# Side-chain requirements of a nanobody designed against a MerR family regulator

The target is a MerR family transcriptional regulator from Commensalibacter, or possibly one domain of it: MMTFEMFCLNLPEVTSAEIKIWIENQWLRPQEKDGNYLFQEIDEARVHLIIELRDDLGITEDAMSVVLNLLDQLYTTRRQMKYLCEVIATDHYPDTQQKLRHMMTQQVIVDL

The binder is a nanobody with this starting sequence: QWQLVESGGGLVQAGGSLRLSCTASGRPLILDAMGWYRQTAGNEREWVAYIYLAGRTSYADSVKGRFTISRDNAKNTVYLQMNSLKPEDTAVYYCAAFAPFDFYGDGGDFVESWGQGTPVTVSS

In silico complex, binder last:
Amino acid sequence: MMTFEMFCLNLPEVTSAEIKIWIENQWLRPQEKDGNYLFQEIDEARVHLIIELRDDLGITEDAMSVVLNLLDQLYTTRRQMKYLCEVIATDHYPDTQQKLRHMMTQQVIVDL
Amino acid sequence: QWQLVESGGGLVQAGGSLRLSCTASGRPLILDAMGWYRQTAGNEREWVAYIYLAGRTSYADSVKGRFTISRDNAKNTVYLQMNSLKPEDTAVYYCAAFAPFDFYGDGGDFVESWGQGTPVTVSS
């Protein structure tokens, strides 16, 4: 767990003002304790993701919230499917397990 | 199901080089941040390097300038080029996929998936 000051020192590519804006936009959501932010490895990884989307992939500020939300929903769906497959694996129905694995490897993505 | 498989580990003399590979199956890597960790006996896994979606990289201080992480999305593979190896680099190296995309703060472990590990031994 890092304080805001230590976190900003570890990330010279961004300013403390930018980090505050990203928290305000809910692009970055560090834990709060006693009115102070505490940062973890996932917060650092999230900052690098936002930098990459903005600077290397050209995602505009107007689109950033949409892109981040879509990525978060995709990952949550992947986790929920993994959990569902684990629950079904305690079932004595190996045909169902094989069908689910096949369905999960087909990448059907609908872009909006 | 998503699987990560490491290769390229082995025995090498100090000052030598190795290249580790991590190949993913089950989904394309293009939407995943990837990394390498290493573990010595009796210790927790320690971070070595990350690579993000568009190729930005981050390294632990102990390996900066000696190790290079890269990705080839067409081959669904992440590499760790390890140069100027030292006996202190002896460890089991793990490929990792991690979730900067998860429900932030709700998604469980930071590392979503681990490979099986590939041992690296650097002799003096």

The site is largely helical. Target residues Ile42, Ala45, Leu49 and Tyr75 offer nonpolar surface, bordered by acidic Glu41, Asp43, Glu52, Asp56 and Asp72 and basic Arg29, Arg46, Arg78 and Arg79. Of the nanobody's three binding loops, CDR1 meets target Arg78, CDR2 gathers around target Glu52, and CDR3 spans the surface from target Ile42 to Tyr75. Residues are numbered sequentially along each chain, without an antibody numbering scheme.

All structures here are predicted, and the binding outcomes are computed from them rather than measured. Each mutant is made from, and compared with, the best design so far, called the incumbent.

## 1. Tyr52 to Asp, Gly55 to Lys and Tyr104 to Arg

With Tyr52 to Asp and Gly55 to Lys in CDR2, and Tyr104 to Arg in CDR3, predicted binding is far weaker. In the starting design, Tyr52 lies against target Ala45 and His48, the Gly55 backbone hydrogen-bonds to target Glu52, and Tyr104 hydrogen-bonds to target Asp43. The mutant cannot be placed reliably, and any of the new charges could be responsible.

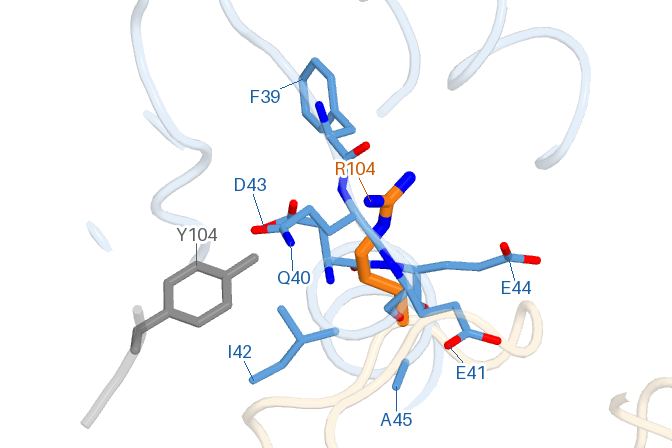
Tyr104 to Arg, laid onto the earlier pose near target Ile42 and Asp43, with the old side chain gray, the new one orange and target residues blue. These views use one predicted model apiece and draw its polar contacts as dashes; some don't hold up in repeat predictions, and the text doesn't count them.

## 2. Gly26 to Gln and Gly55 to Pro

Pairing Gly26 to Gln in CDR1 with Gly55 to Pro in CDR2 reduces predicted binding. Gly26 has no steady partner, whereas Gly55 bonds to target Glu52 through its backbone. Proline lacks an amide hydrogen and could break that bond, but the mutant's pose is uncertain and neither swap is isolated.

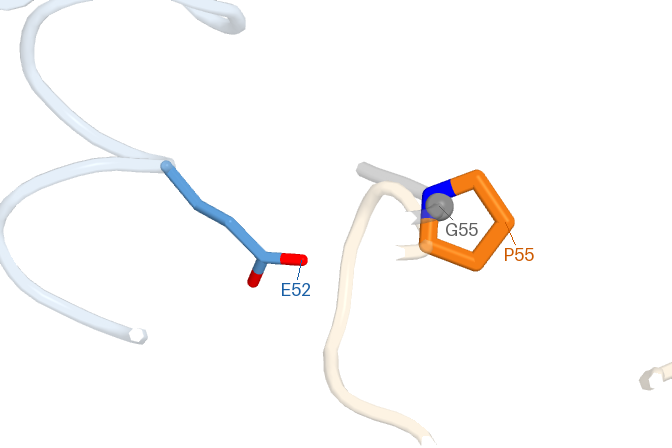
Gly55 to Pro beside target Glu52.

## 3. Phe110 to Leu

Phe110 to Leu in CDR3 is predicted to be tolerated, with no clear gain, so the starting design stays. Leucine keeps the contacts with target Glu41 and Ile42 but loses Ala45, while binder Asp102 trades target Tyr75 for Asp72 and Thr76. The aromatic ring appears dispensable.

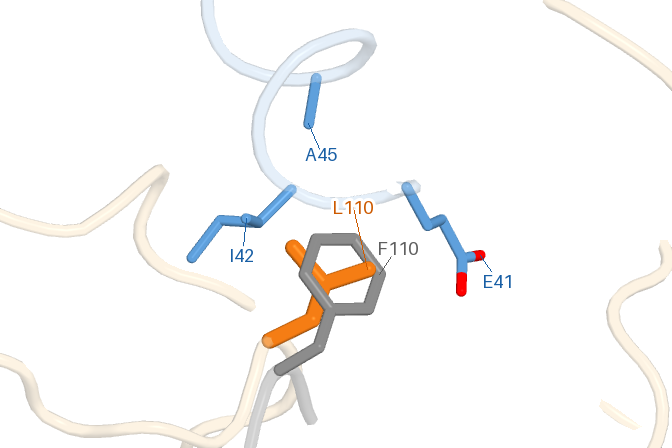
Phe110 to Leu with target Glu41, Ile42 and Ala45.

## 4. Phe101 to Asn

Phe101 to Asn in CDR3 improves predicted binding, and this mutant becomes the incumbent. Phenylalanine touches target Leu49, Leu71, Asp72 and Tyr75, of which asparagine retains only Tyr75. Lost packing does not explain a gain, but a small polar group may sit more comfortably near the charge of target Asp72.

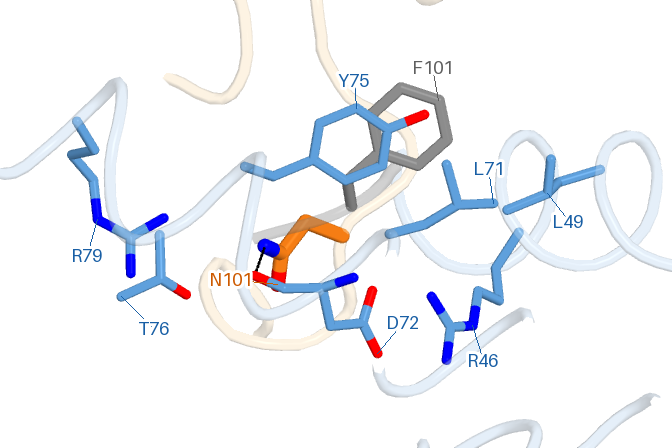
Phe101 to Asn among target Leu49, Leu71, Asp72 and Tyr75.

## 5. Asn101 to Val

The mutant carrying Asn101 to Val is expected to be a weaker binder. Valine recovers the target contacts that phenylalanine makes, yet both nonpolar residues fare worse than asparagine. This suggests that polarity matters more than packing at this CDR3 position.

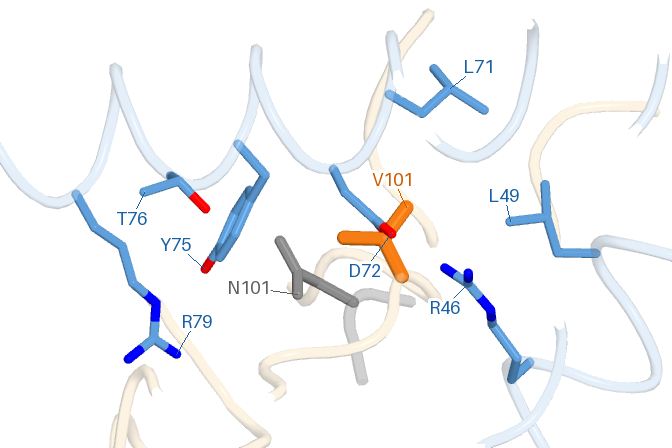
Asn101 to Val among target Leu49, Leu71, Asp72 and Tyr75.

## 6. Pro100 to Val

Pro100 to Val in CDR3 scores below the incumbent. Proline nestles against target Ala45, Leu49 and Tyr75, and its backbone hydrogen-bonds to target Arg46. Valine touches target Ala45, Arg46 and Leu49 but loses both the bond and Tyr75. The proline ring probably holds the loop in a shape that supports both.

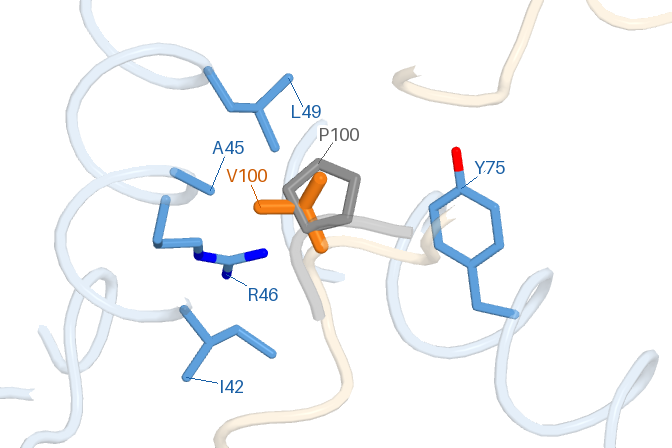
Pro100 to Val with target Ala45, Arg46, Leu49 and Tyr75.

## 7. Tyr52 to His

Tyr52 to His in CDR2 is predicted to be severely damaging. Tyrosine covers target Ala45 and His48, which the smaller, more polar histidine may do poorly, although no dependable pose shows this. The single swap does reveal that position 52 is sensitive by itself.

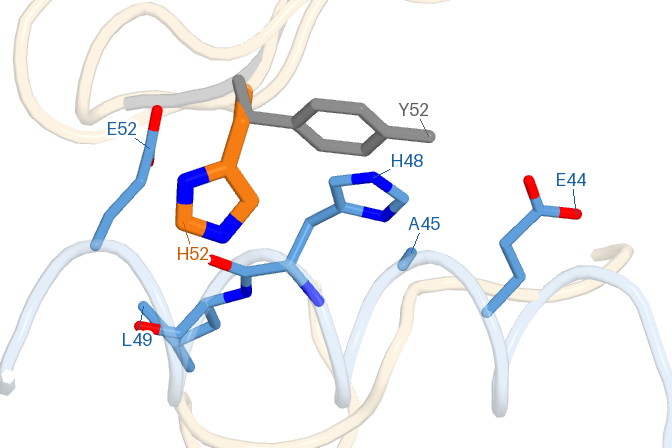
Tyr52 to His, laid onto the earlier pose near target Ala45, His48 and Leu49.

## 8. Asp102 to Gly and Gly105 to Tyr

Predicted binding is stronger with Asp102 to Gly and Gly105 to Tyr, and both CDR3 swaps carry forward. In the outgoing incumbent, Asp102 forms a salt bridge with target Arg29 but sits near the like charge of target Asp72. Gly102 instead hydrogen-bonds to Asp72 through its backbone, and Tyr105 reaches target Arg79 from a previously unengaged position. Relieved repulsion, added packing or both could account for the gain.

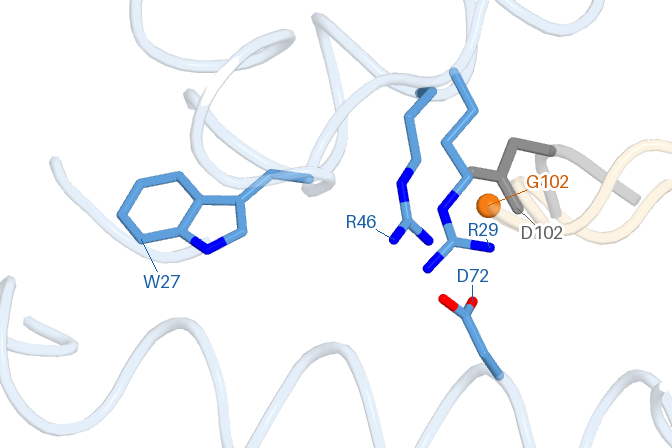
Asp102 to Gly near target Trp27, Arg29, Arg46 and Asp72.

## 9. Pro28 to Ser, Pro100 to Val and Phe110 to Leu

Combining Pro28 to Ser in CDR1 with Pro100 to Val and Phe110 to Leu in CDR3 greatly reduces predicted binding. Pro28 has no stable target contact, the other two positions meet the nonpolar patch, and the mutant's placement is unresolved. Valine is already unfavorable alone, and losing a second proline might loosen the binder further.

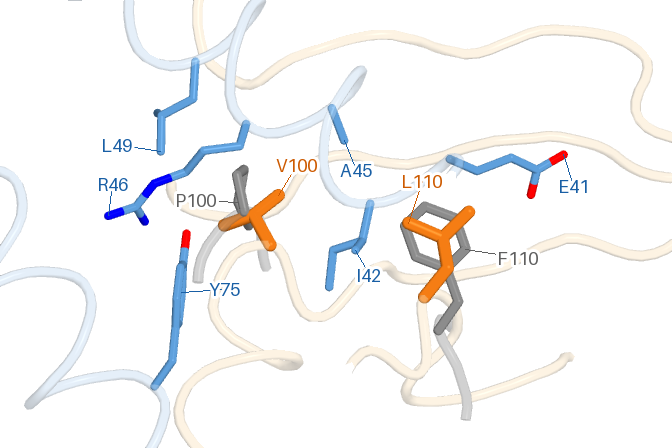
Pro100 to Val and Phe110 to Leu with target Ile42, Ala45, Leu49 and Tyr75.

## 10. Ala99 to Asn

Ala99 to Asn in CDR3 scores far below the incumbent. Both residues rest on target Tyr75, and binder Ala54 even gains a contact with target Leu57. The contacts do not explain the drop.

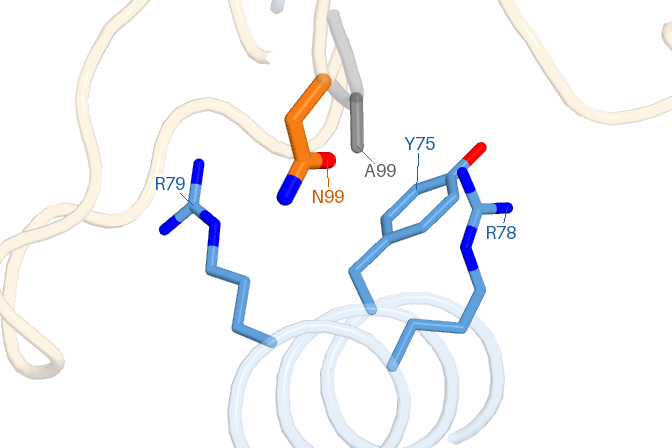
Ala99 to Asn beside target Tyr75, Arg78 and Arg79.

## 11. Ser58 to Tyr, Phe98 to Leu and Phe110 to Leu

Together, Ser58 to Tyr in CDR2 and Phe98 to Leu and Phe110 to Leu in CDR3 are predicted to be advantageous, giving a new incumbent. Where serine makes no lasting contact, Tyr58 hydrogen-bonds to target Glu13 and leans on target His48. Leu98 gives up target Ala45 and only grazes Tyr75, while Leu110 picks up Ala45. Binder Tyr37, in the framework, gains a hydrogen bond to target Glu41, and binder Tyr52 gains one to the target Ala45 backbone, although binder Glu112 loses its salt bridge with target Arg78. The longer reach of Tyr58 is a plausible contributor, but no mutant isolates it.

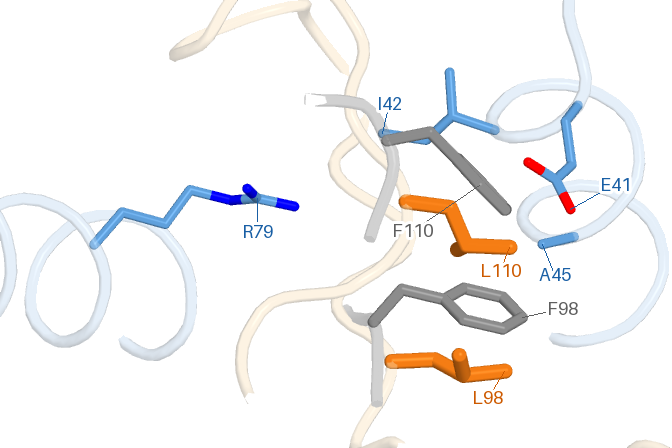
Phe110 to Leu and Phe98 to Leu with target Glu41, Ile42, Ala45 and Arg79.

## 12. Pro100 to Val

In this incumbent, Pro100 to Val weakens predicted binding. Proline touches target Ala45, Arg46, Leu49 and Tyr75, whereas valine keeps only Leu49. The pose shifts, and binder Tyr37 and Tyr50 lose their hydrogen bonds to target Glu41, suggesting that the proline helps position more than its own loop.

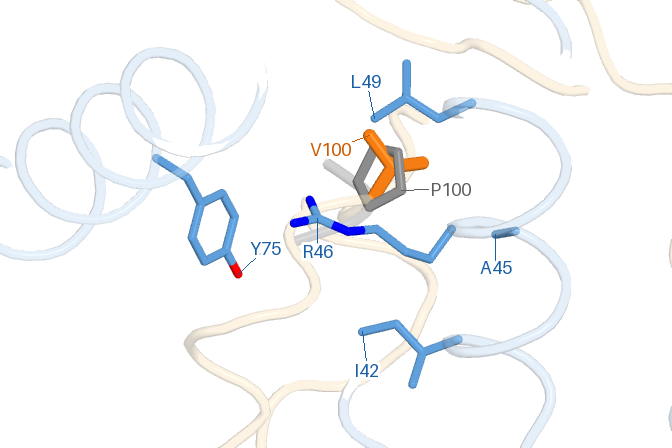
Pro100 to Val among target Ala45, Arg46, Leu49 and Tyr75.

## 13. Leu31 to Tyr, Tyr52 to Arg and Ala54 to Ser

A mutant with Leu31 to Tyr in CDR1, plus Tyr52 to Arg and Ala54 to Ser in CDR2, is expected to be a much weaker binder. In the incumbent, Leu31 meets target Leu74, Tyr52 meets target Ala45, His48 and Leu49, and Ala54 meets target Glu52 and Leu57. The new contacts cannot be assigned with confidence. The result fits the sensitivity of position 52, though the other swaps may contribute.

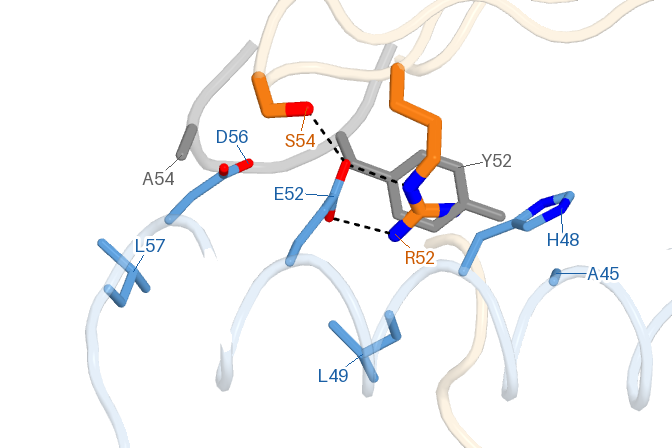
Tyr52 to Arg and Ala54 to Ser near target Ala45, His48, Glu52 and Leu57.

## 14. Pro100 to Val and Tyr105 to Gly

Predicted binding is reduced by Pro100 to Val with Tyr105 to Gly in CDR3. Valine loses target Arg46 and Tyr75, and glycine cannot replace the tyrosine's contacts with target Arg79 and Gln80. Because valine is unfavorable alone, the separate value of Tyr105 remains unclear.

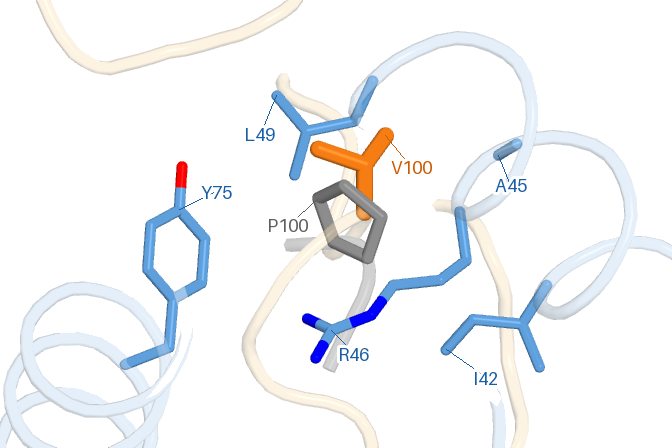
Pro100 to Val beside target Ala45, Arg46, Leu49 and Tyr75.

## 15. Ala99 to Pro, Pro100 to Val and Asn101 to Tyr

The adjacent CDR3 swaps Ala99 to Pro, Pro100 to Val and Asn101 to Tyr are jointly predicted to be highly damaging. Positions 99 and 101 both lose hydrogen bonds to target Arg79, and Val100 touches only target Leu49. Tyr101 gains target Leu71 and a hydrogen bond to target Arg78, but neither these contacts nor the relocated proline appears to compensate.

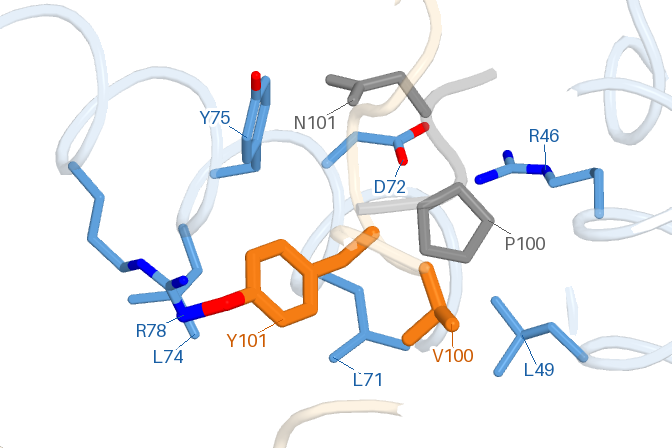
Asn101 to Tyr and Pro100 to Val near target Leu49, Leu71, Tyr75 and Arg78, with the old binder laid onto the new pose.

## 16. Pro100 to Val, Asn101 to Leu and Gly102 to Asp

With Pro100 to Val, Asn101 to Leu and Gly102 to Asp in CDR3, the mutant scores far below the incumbent. Val100 keeps only target Tyr75. Leu101 takes over the backbone bond to target Arg46 but lacks asparagine's bond to target Arg79. Asp102 gains a hydrogen bond to target Thr76, loses the backbone pairing with target Arg29 and returns a negative charge near target Asp72. Each swap may share in the loss.

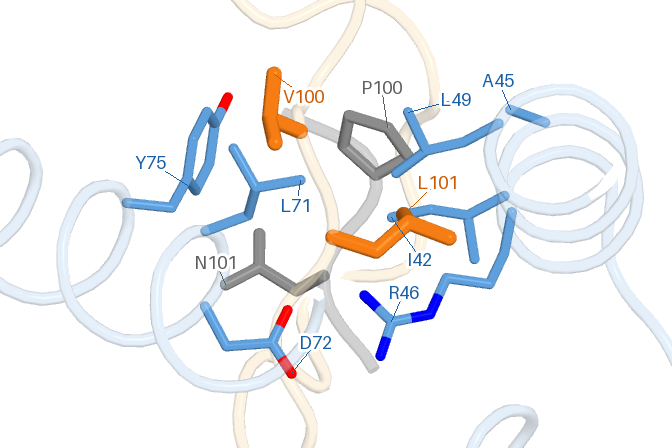
Asn101 to Leu and Pro100 to Val with target Arg46, Leu49, Asp72 and Tyr75.

## What the predictions favor

The best design is mutant 11, whose predicted binding is far stronger than that of the start: QWQLVESGGGLVQAGGSLRLSCTASGRPLILDAMGWYRQTAGNEREWVAYIYLAGRTYYADSVKGRFTISRDNAKNTVYLQMNSLKPEDTAVYYCAALAPNGFYYDGGDLVESWGQGTPVTVSS

It carries Ser58 to Tyr, Phe98 to Leu, Phe101 to Asn, Asp102 to Gly, Gly105 to Tyr and Phe110 to Leu. Its interface is modelled with moderate confidence.

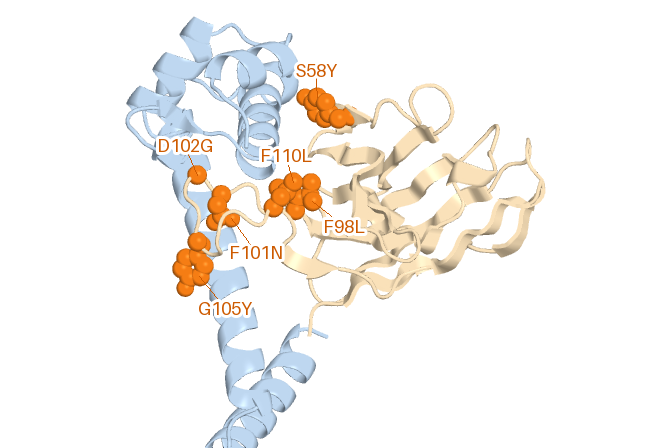
The whole final complex, with the target pale blue, the binder pale orange and side chains that differ from the start as orange spheres.

The predictions favor a binder that covers target Ala45 and Leu49 with a large aromatic tyrosine at 52 and a rigid proline at 100. Against target Tyr75 and Arg79, they prefer a small alanine at 99 and a polar asparagine at 101. Single swaps support each of these choices.

Glycine at 102, tyrosines at 58 and 105, and leucine at 98 are favored only as parts of combinations, while position 110 accepts leucine or phenylalanine. The modelled interface also draws on polar links whose separate worth is untested: the CDR2 backbone to target Glu52, Arg56 to target Glu13 and Asp56, Tyr37 and Tyr50 to target Glu41, Tyr104 to target Asp43, and Asp32 to target Arg78.

In the binder, the predictions discourage replacing Tyr52, or placing asparagine at 99, valine at 100 or a nonpolar side chain at 101, even one that touches more of the target. More tentatively, they disfavor proline at 55 and an acidic residue at 102, next to target Asp72.